# Side-chain swaps in a minibinder against a DUF2283 protein

The target was a DUF2283 domain-containing protein from Chloroflexota: MNLKLERRVRTPGSEEIVLLDLDQHDAAGAPLSIGKLDVHYTDDGVFGTLLLWPDFAGQFSESTLRAFVEGYVINEITAPMGVSSDYNIECYRPDMDSYMLFNNMEDLEE

The starting binder had 68 residues: SNRLAFADKDGDVVVSFPVDDIVSKDPQFNVDKNTLTIIIELKDGRVFKLVLTYKDDKVDKVTAEQIR

This is the structural model for those sequences.
Amino acid sequence: MNLKLERRVRTPGSEEIVLLDLDQHDAAGAPLSIGKLDVHYTDDGVFGTLLLWPDFAGQFSESTLRAFVEGYVINEITAPMGVSSDYNIECYRPDMDSYMLFNNMEDLEE
Amino acid sequence: SNRLAFADKDGDVVVSFPVDDIVSKDPQFNVDKNTLTIIIELKDGRVFKLVLTYKDDKVDKVTAEQIR
């Protein structure tokens, strides 16, 4: 797996970031999402939740996951603060058998 | 003070760049090789490929190559 972080949603105090595997593609031909990172930027530091989708979570050893988080992820999310910030990242490897989306947004133009 | 530097496991600086010279940084992590690759483009058009190899959770090796 060759991983890249891609920012999807940004607010003044938060970001949604997708983990993409550049070696795999989805049905639309885009790089395959293997997880997501939700981040909150606060005066007390950076707080995040990292989810690894079930099919990909087993591809990380503990040491590789730690290197990825501390070497790549942390540098990407603390850079907007301009200084070294305290961080707290919880990583989950959920067992999710299904996906449900609840929205009132249309994917088509109005 | 305003430099981006990359040091090996012994603390020896392998390469550094003035922050103001950096146009872009494009990182990518290889899970199988346990490596972070960063493509850095400078204002003068030079492009560097940095490879940070991790052993366990620590940087073990840093290489730098000018590719443009």

The site combined the target's N-terminus (M1 to K4), its loop residue L22 and a largely helical stretch from Q59 to E76. The binder's third strand and the following loop ran alongside that N-terminus, pairing backbone to backbone. All structures and outcomes here were computed, and no affinity was measured. Every swap was made in the binder, on the running best, against which it was then judged.

## P27->F, F29->Y and V31->F

Binder P27 lay against target Y72, F29 against target T64, A67, F68 and Y72, and V31 against target M1, L3 and F60. Swapping all three brought a large predicted loss, and the starting design stayed. No reliable pose emerged. The added bulk may have crowded the paired strands, though no single swap could be blamed.

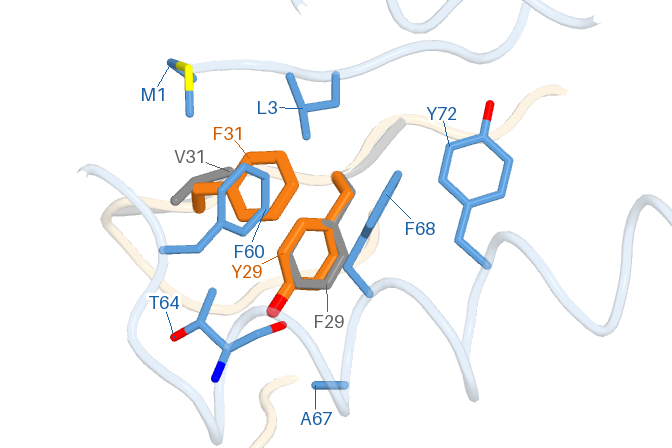
F29->Y and V31->F on the earlier pose, near target M1, L3, F68 and Y72, with old side chains gray, new ones orange and target residues blue. Each close-up shows one of several predicted models, with close polar atoms joined by dashes; the text follows the consensus of the predictions, so the two can differ.

## P27->R

Binder P27 made backbone hydrogen bonds with target K4 and Y72, besides resting on Y72. With arginine, predicted affinity increased, and this design became the running best. R27 kept those contacts, reached target N75 and formed a salt bridge with target E76. Its length and positive charge probably suited this acidic part of the helix.

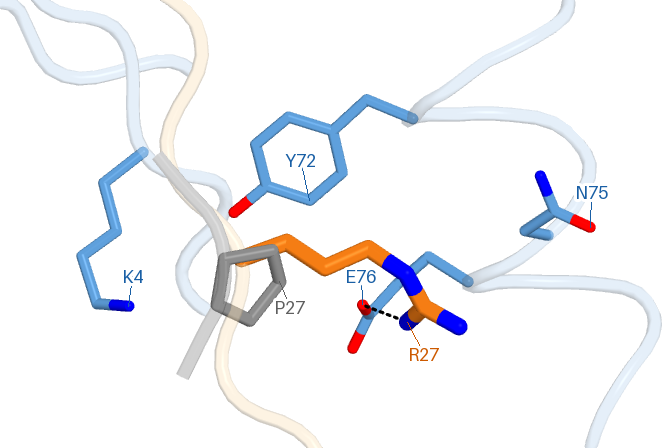
P27->R with target K4, Y72, N75 and E76.

## N30->Q

Binder N30 lay against target N2 and hydrogen-bonded to it. Glutamine was strongly disfavored by the calculation and was not kept. The complex could not be modelled with confidence. Since the swap added only a methylene, the amide's exact reach may have mattered.

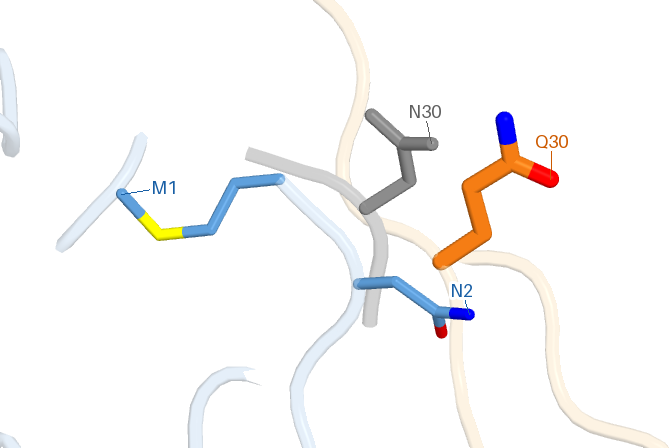
N30->Q beside target M1 and N2.

## F29->N, N34->D and L36->N

Binder F29 and L36 both leaned on target Y72, L36 also touched target G71, and binder N34 hydrogen-bonded to target T64. Predicted affinity decreased sharply, leaving the running best in place. There was no dependable pose, plausibly because two small polar groups could not replace the hydrophobic cover over the helix.

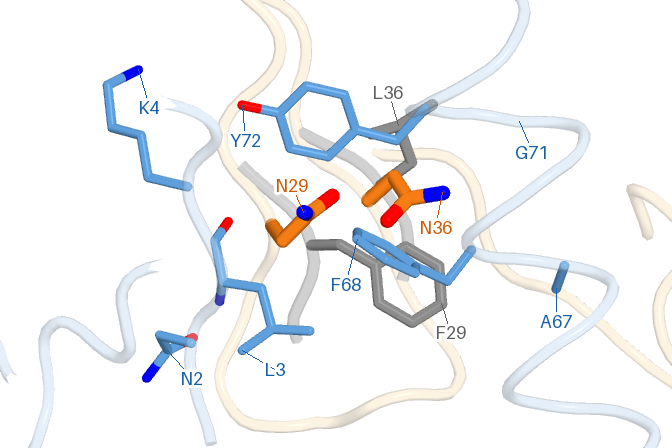
F29->N and L36->N on the earlier pose, near target L3, F68, G71 and Y72.

## D57->G

Binder D57 formed a salt bridge with target R66. Glycine left predicted affinity essentially unchanged and was not adopted here. G57 only grazed the helix, while binder Q28 gained a hydrogen bond to target N2 and binder N34 settled against target T64. The salt bridge seemed dispensable, perhaps because water competes well for peripheral charges.

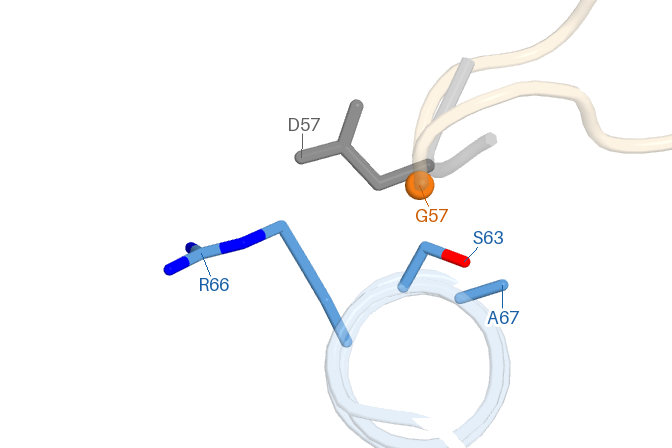
D57->G near target S63, R66 and A67.

## D32->R, N34->D and D56->S

Binder D32 hydrogen-bonded to the backbone of target M1, N34 bonded to target T64, and D56 skimmed target S63 and A67. The result was a predicted loss, and the swaps were dropped. D34 still bonded to T64 and S56 remained marginal, but R32 found no lasting partner. Losing the bond to M1 was a plausible cause, though not an isolated one.

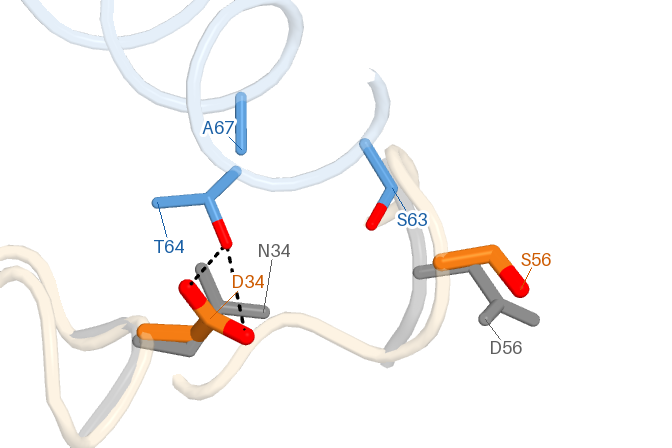
N34->D and D56->S near target S63, T64 and A67.

## F29->I, N34->T and D57->S

Binder F29 sat on the target helix, with N34 bonded to target T64 and D57 paired with target R66. The calculation heavily disfavored this design, so the running best stood. Its placement was uncertain. Isoleucine, although hydrophobic, may have lacked the ring's reach and flat surface.

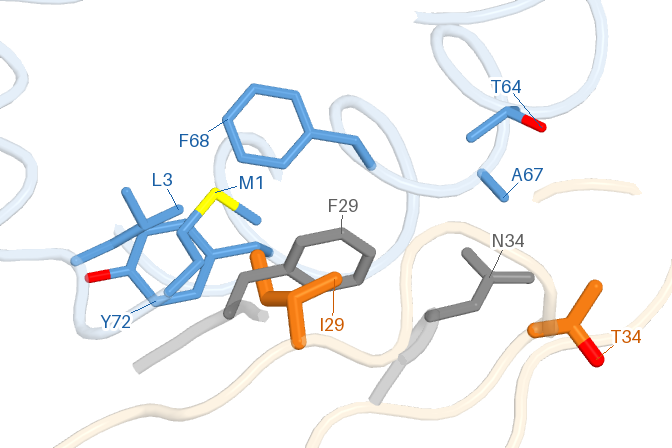
F29->I and N34->T among target L3, T64, A67, F68 and Y72.

## D26->E, F29->Q and D56->P

Binder D26 formed a salt bridge with target K4, F29 contacted target F68 and its neighbors, and D56 barely met the helix. A large predicted loss followed, and nothing was retained. No credible pose was found. Glutamine was probably a poor match for the hydrophobic patch, although proline could also have distorted the binder's loop.

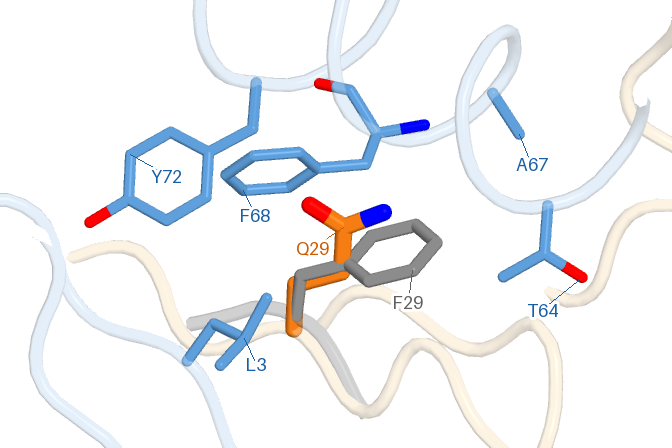
F29->Q on the earlier pose, with target L3, T64, A67, F68 and Y72.

## R27->I

Binder R27 touched target Y72, N75 and E76. With isoleucine, predicted affinity decreased, so arginine stayed. I27 preserved the backbone hydrogen bonds and the packing on Y72 but lost N75 and E76. This supported the inference that arginine's advantage lay in its long, charged end.

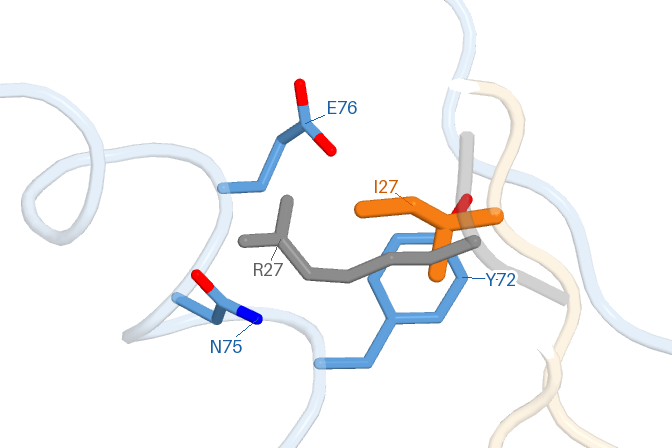
R27->I with target Y72, N75 and E76.

## A5->T, Q28->I and D57->G

Binder A5 had no regular target contact, Q28 rested on target L22, and D57 paired with target R66. The calculation was roughly indifferent, and the running best remained. T5 stayed off the interface, and I28 touched both target N2 and L22. That extra packing may have offset the loss of the R66 salt bridge and of binder R27's backbone bond to target K4.

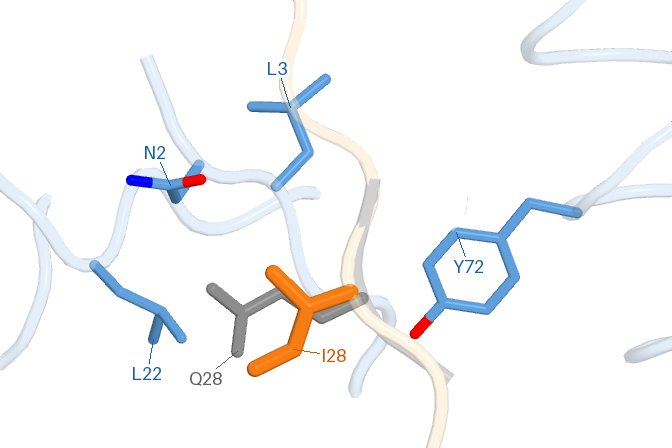
Q28->I among target N2, L3, L22 and Y72.

## D26->E, F29->L and D57->E

Binder D26 and D57 paired with target K4 and R66, respectively, while F29 lay on the helix. Predicted affinity decreased steeply, and the design was set aside. Despite conserving charge and hydrophobicity, it had no trustworthy pose. Leucine may have fitted less well than a ring, but the longer acids could also have contributed.

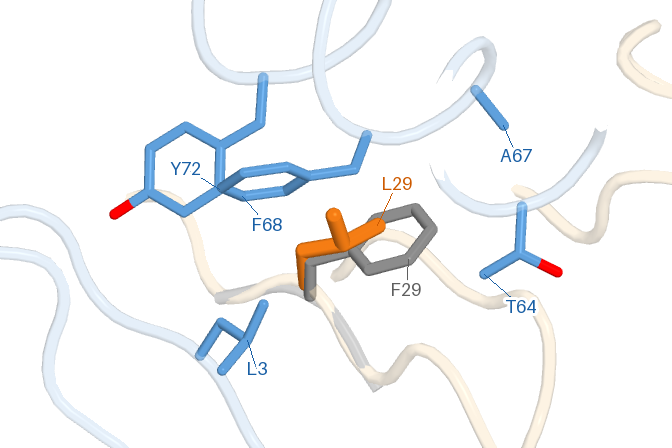
F29->L on the earlier pose, with target L3, T64, A67, F68 and Y72.

## Q28->V, N34->V and D57->G

Binder Q28 touched target L22, N34 bonded to target T64, and D57 paired with target R66. Together these swaps gave a predicted gain and became the running best. V28 packed against target N2 and L22, V34 met T64, and G57 made little contact. A few contacts lapsed elsewhere, including binder R27's backbone bond to target K4. Valine favors strands and offers a compact nonpolar surface, which may have helped at either position. Glycine alone had been neutral.

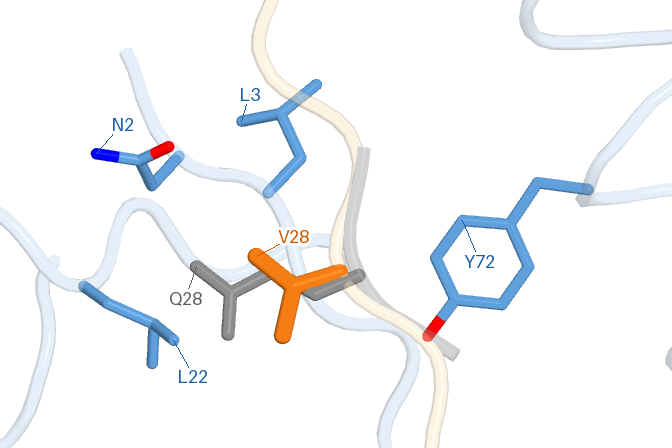
Q28->V among target N2, L3, L22 and Y72.

## D32->Q, D44->S and K49->R

Binder D32 bonded to the backbone of target M1, whereas D44 and K49 had no persistent target contacts. The calculation favored this design, and all three swaps were carried forward. Q32 kept the M1 bond and added one to target Q59, which binder V31 now also touched. S44 and R49 remained off the interface. Glutamine's longer amide, able to donate and accept hydrogen bonds, was the likeliest explanation, though it was not tested alone.

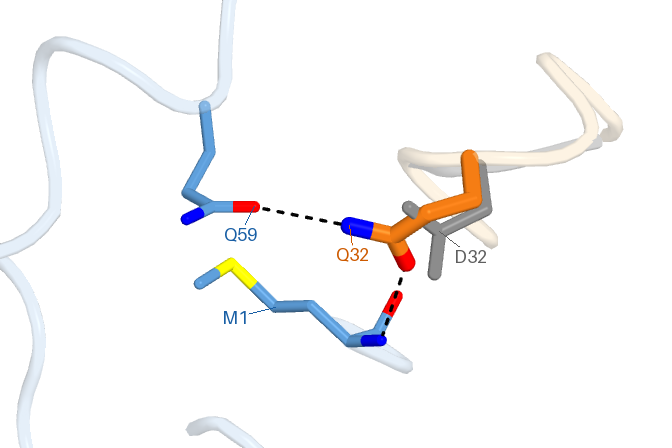
D32->Q with target M1 and Q59.

## V28->H

Binder V28 nestled against target N2 and L22. Histidine produced a predicted loss, so valine was retained. H28 only brushed those residues and target L3 and Y72, suggesting that the polar ring fitted less snugly than a branched aliphatic group.

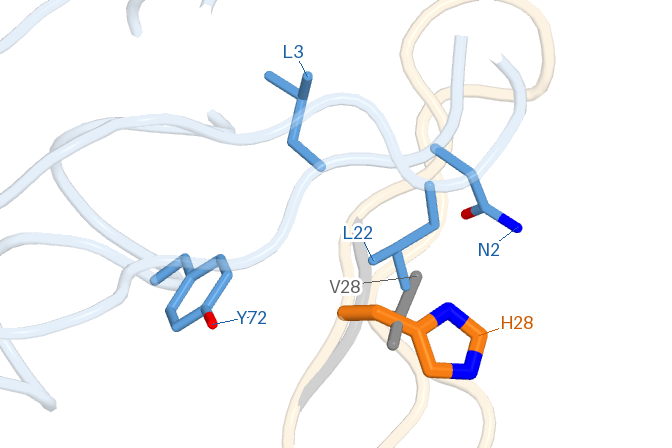
V28->H among target N2, L3, L22 and Y72.

## D26->Q, Y54->L and D56->M

Binder D26 paired with target K4, Y54 rested on target A67, and D56 grazed target S63. Predicted affinity decreased greatly, and the running best was unchanged. Q26 made a hydrogen bond in place of the salt bridge, L54 touched target A67 and G71, and M56 hardly engaged. The missing charge pair may have mattered, but the contacts did not explain so large a drop.

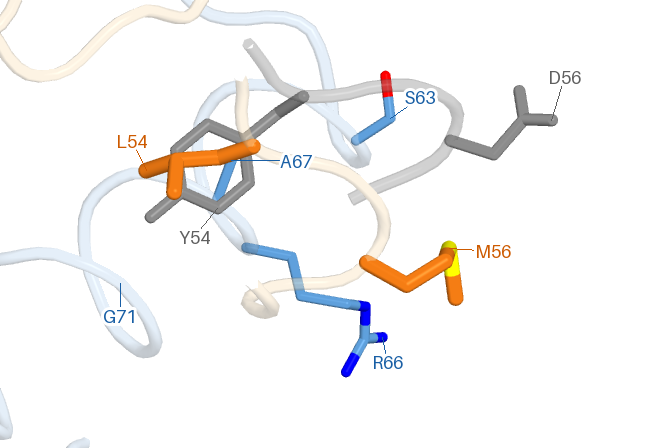
Y54->L and D56->M near target S63, R66, A67 and G71.

## F29->W, V31->L and Q32->E

Binder F29 covered target T64, A67, F68 and Y72, V31 touched target M1, L3, Q59 and F60, and Q32 bonded to target M1 and Q59. The calculation disfavored the combination, which was discarded. Backbone pairing survived, but W29 traded T64 for target L3 and G71, L31 left L3 and Q59 for T64, and E32 lost the Q59 bond. Binder V34 and Y54 also lost their former packing partners. The larger side chains may have shifted the fit along the helix.

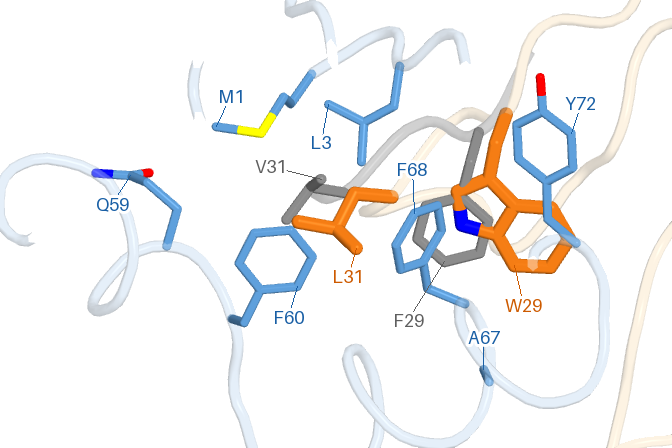
F29->W and V31->L among target M1, L3, Q59, F60, F68 and Y72.

## What the predictions favored

The overall best design carried P27->R, Q28->V, D32->Q, N34->V, D44->S, K49->R and D57->G. Its interface was confidently modelled, with a large predicted gain over the start.

Its sequence was: SNRLAFADKDGDVVVSFPVDDIVSKDRVFNVQKVTLTIIIELKSGRVFRLVLTYKDGKVDKVTAEQIR

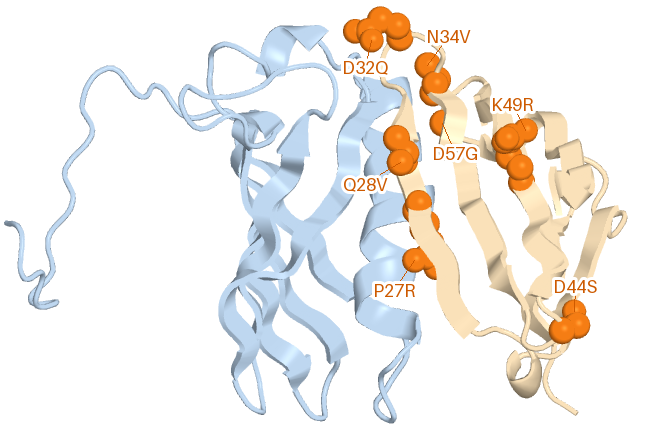
The final complex, with the target pale blue, the binder pale orange and side chains that differ from the start as orange spheres.

The predictions favored a binder whose backbone paired with target M1 and L3, with phenylalanine at binder position 29 covering target F68 and Y72 and a compact valine at 31 against target F60. Every design that replaced F29 was disfavored, though always with other swaps, and only the one with tryptophan kept a confident pose.

Single swaps supported arginine at binder position 27, reaching target E76, asparagine rather than glutamine at 30, facing target N2, and valine rather than histidine at 28, against target L22. Less directly, the calculation favored aspartate at 26 for target K4, glutamine at 32 for target M1 and Q59, and valine at 34 for target T64. Binder L36 and Y54 supplied further packing on the helix, while the salt bridge to target R66 appeared optional.

The changes to avoid, by these predictions, were removing the ring at 29, adding bulk at 29 and 31 together, lengthening the amide at 30, and giving up the long positive side chain at 27.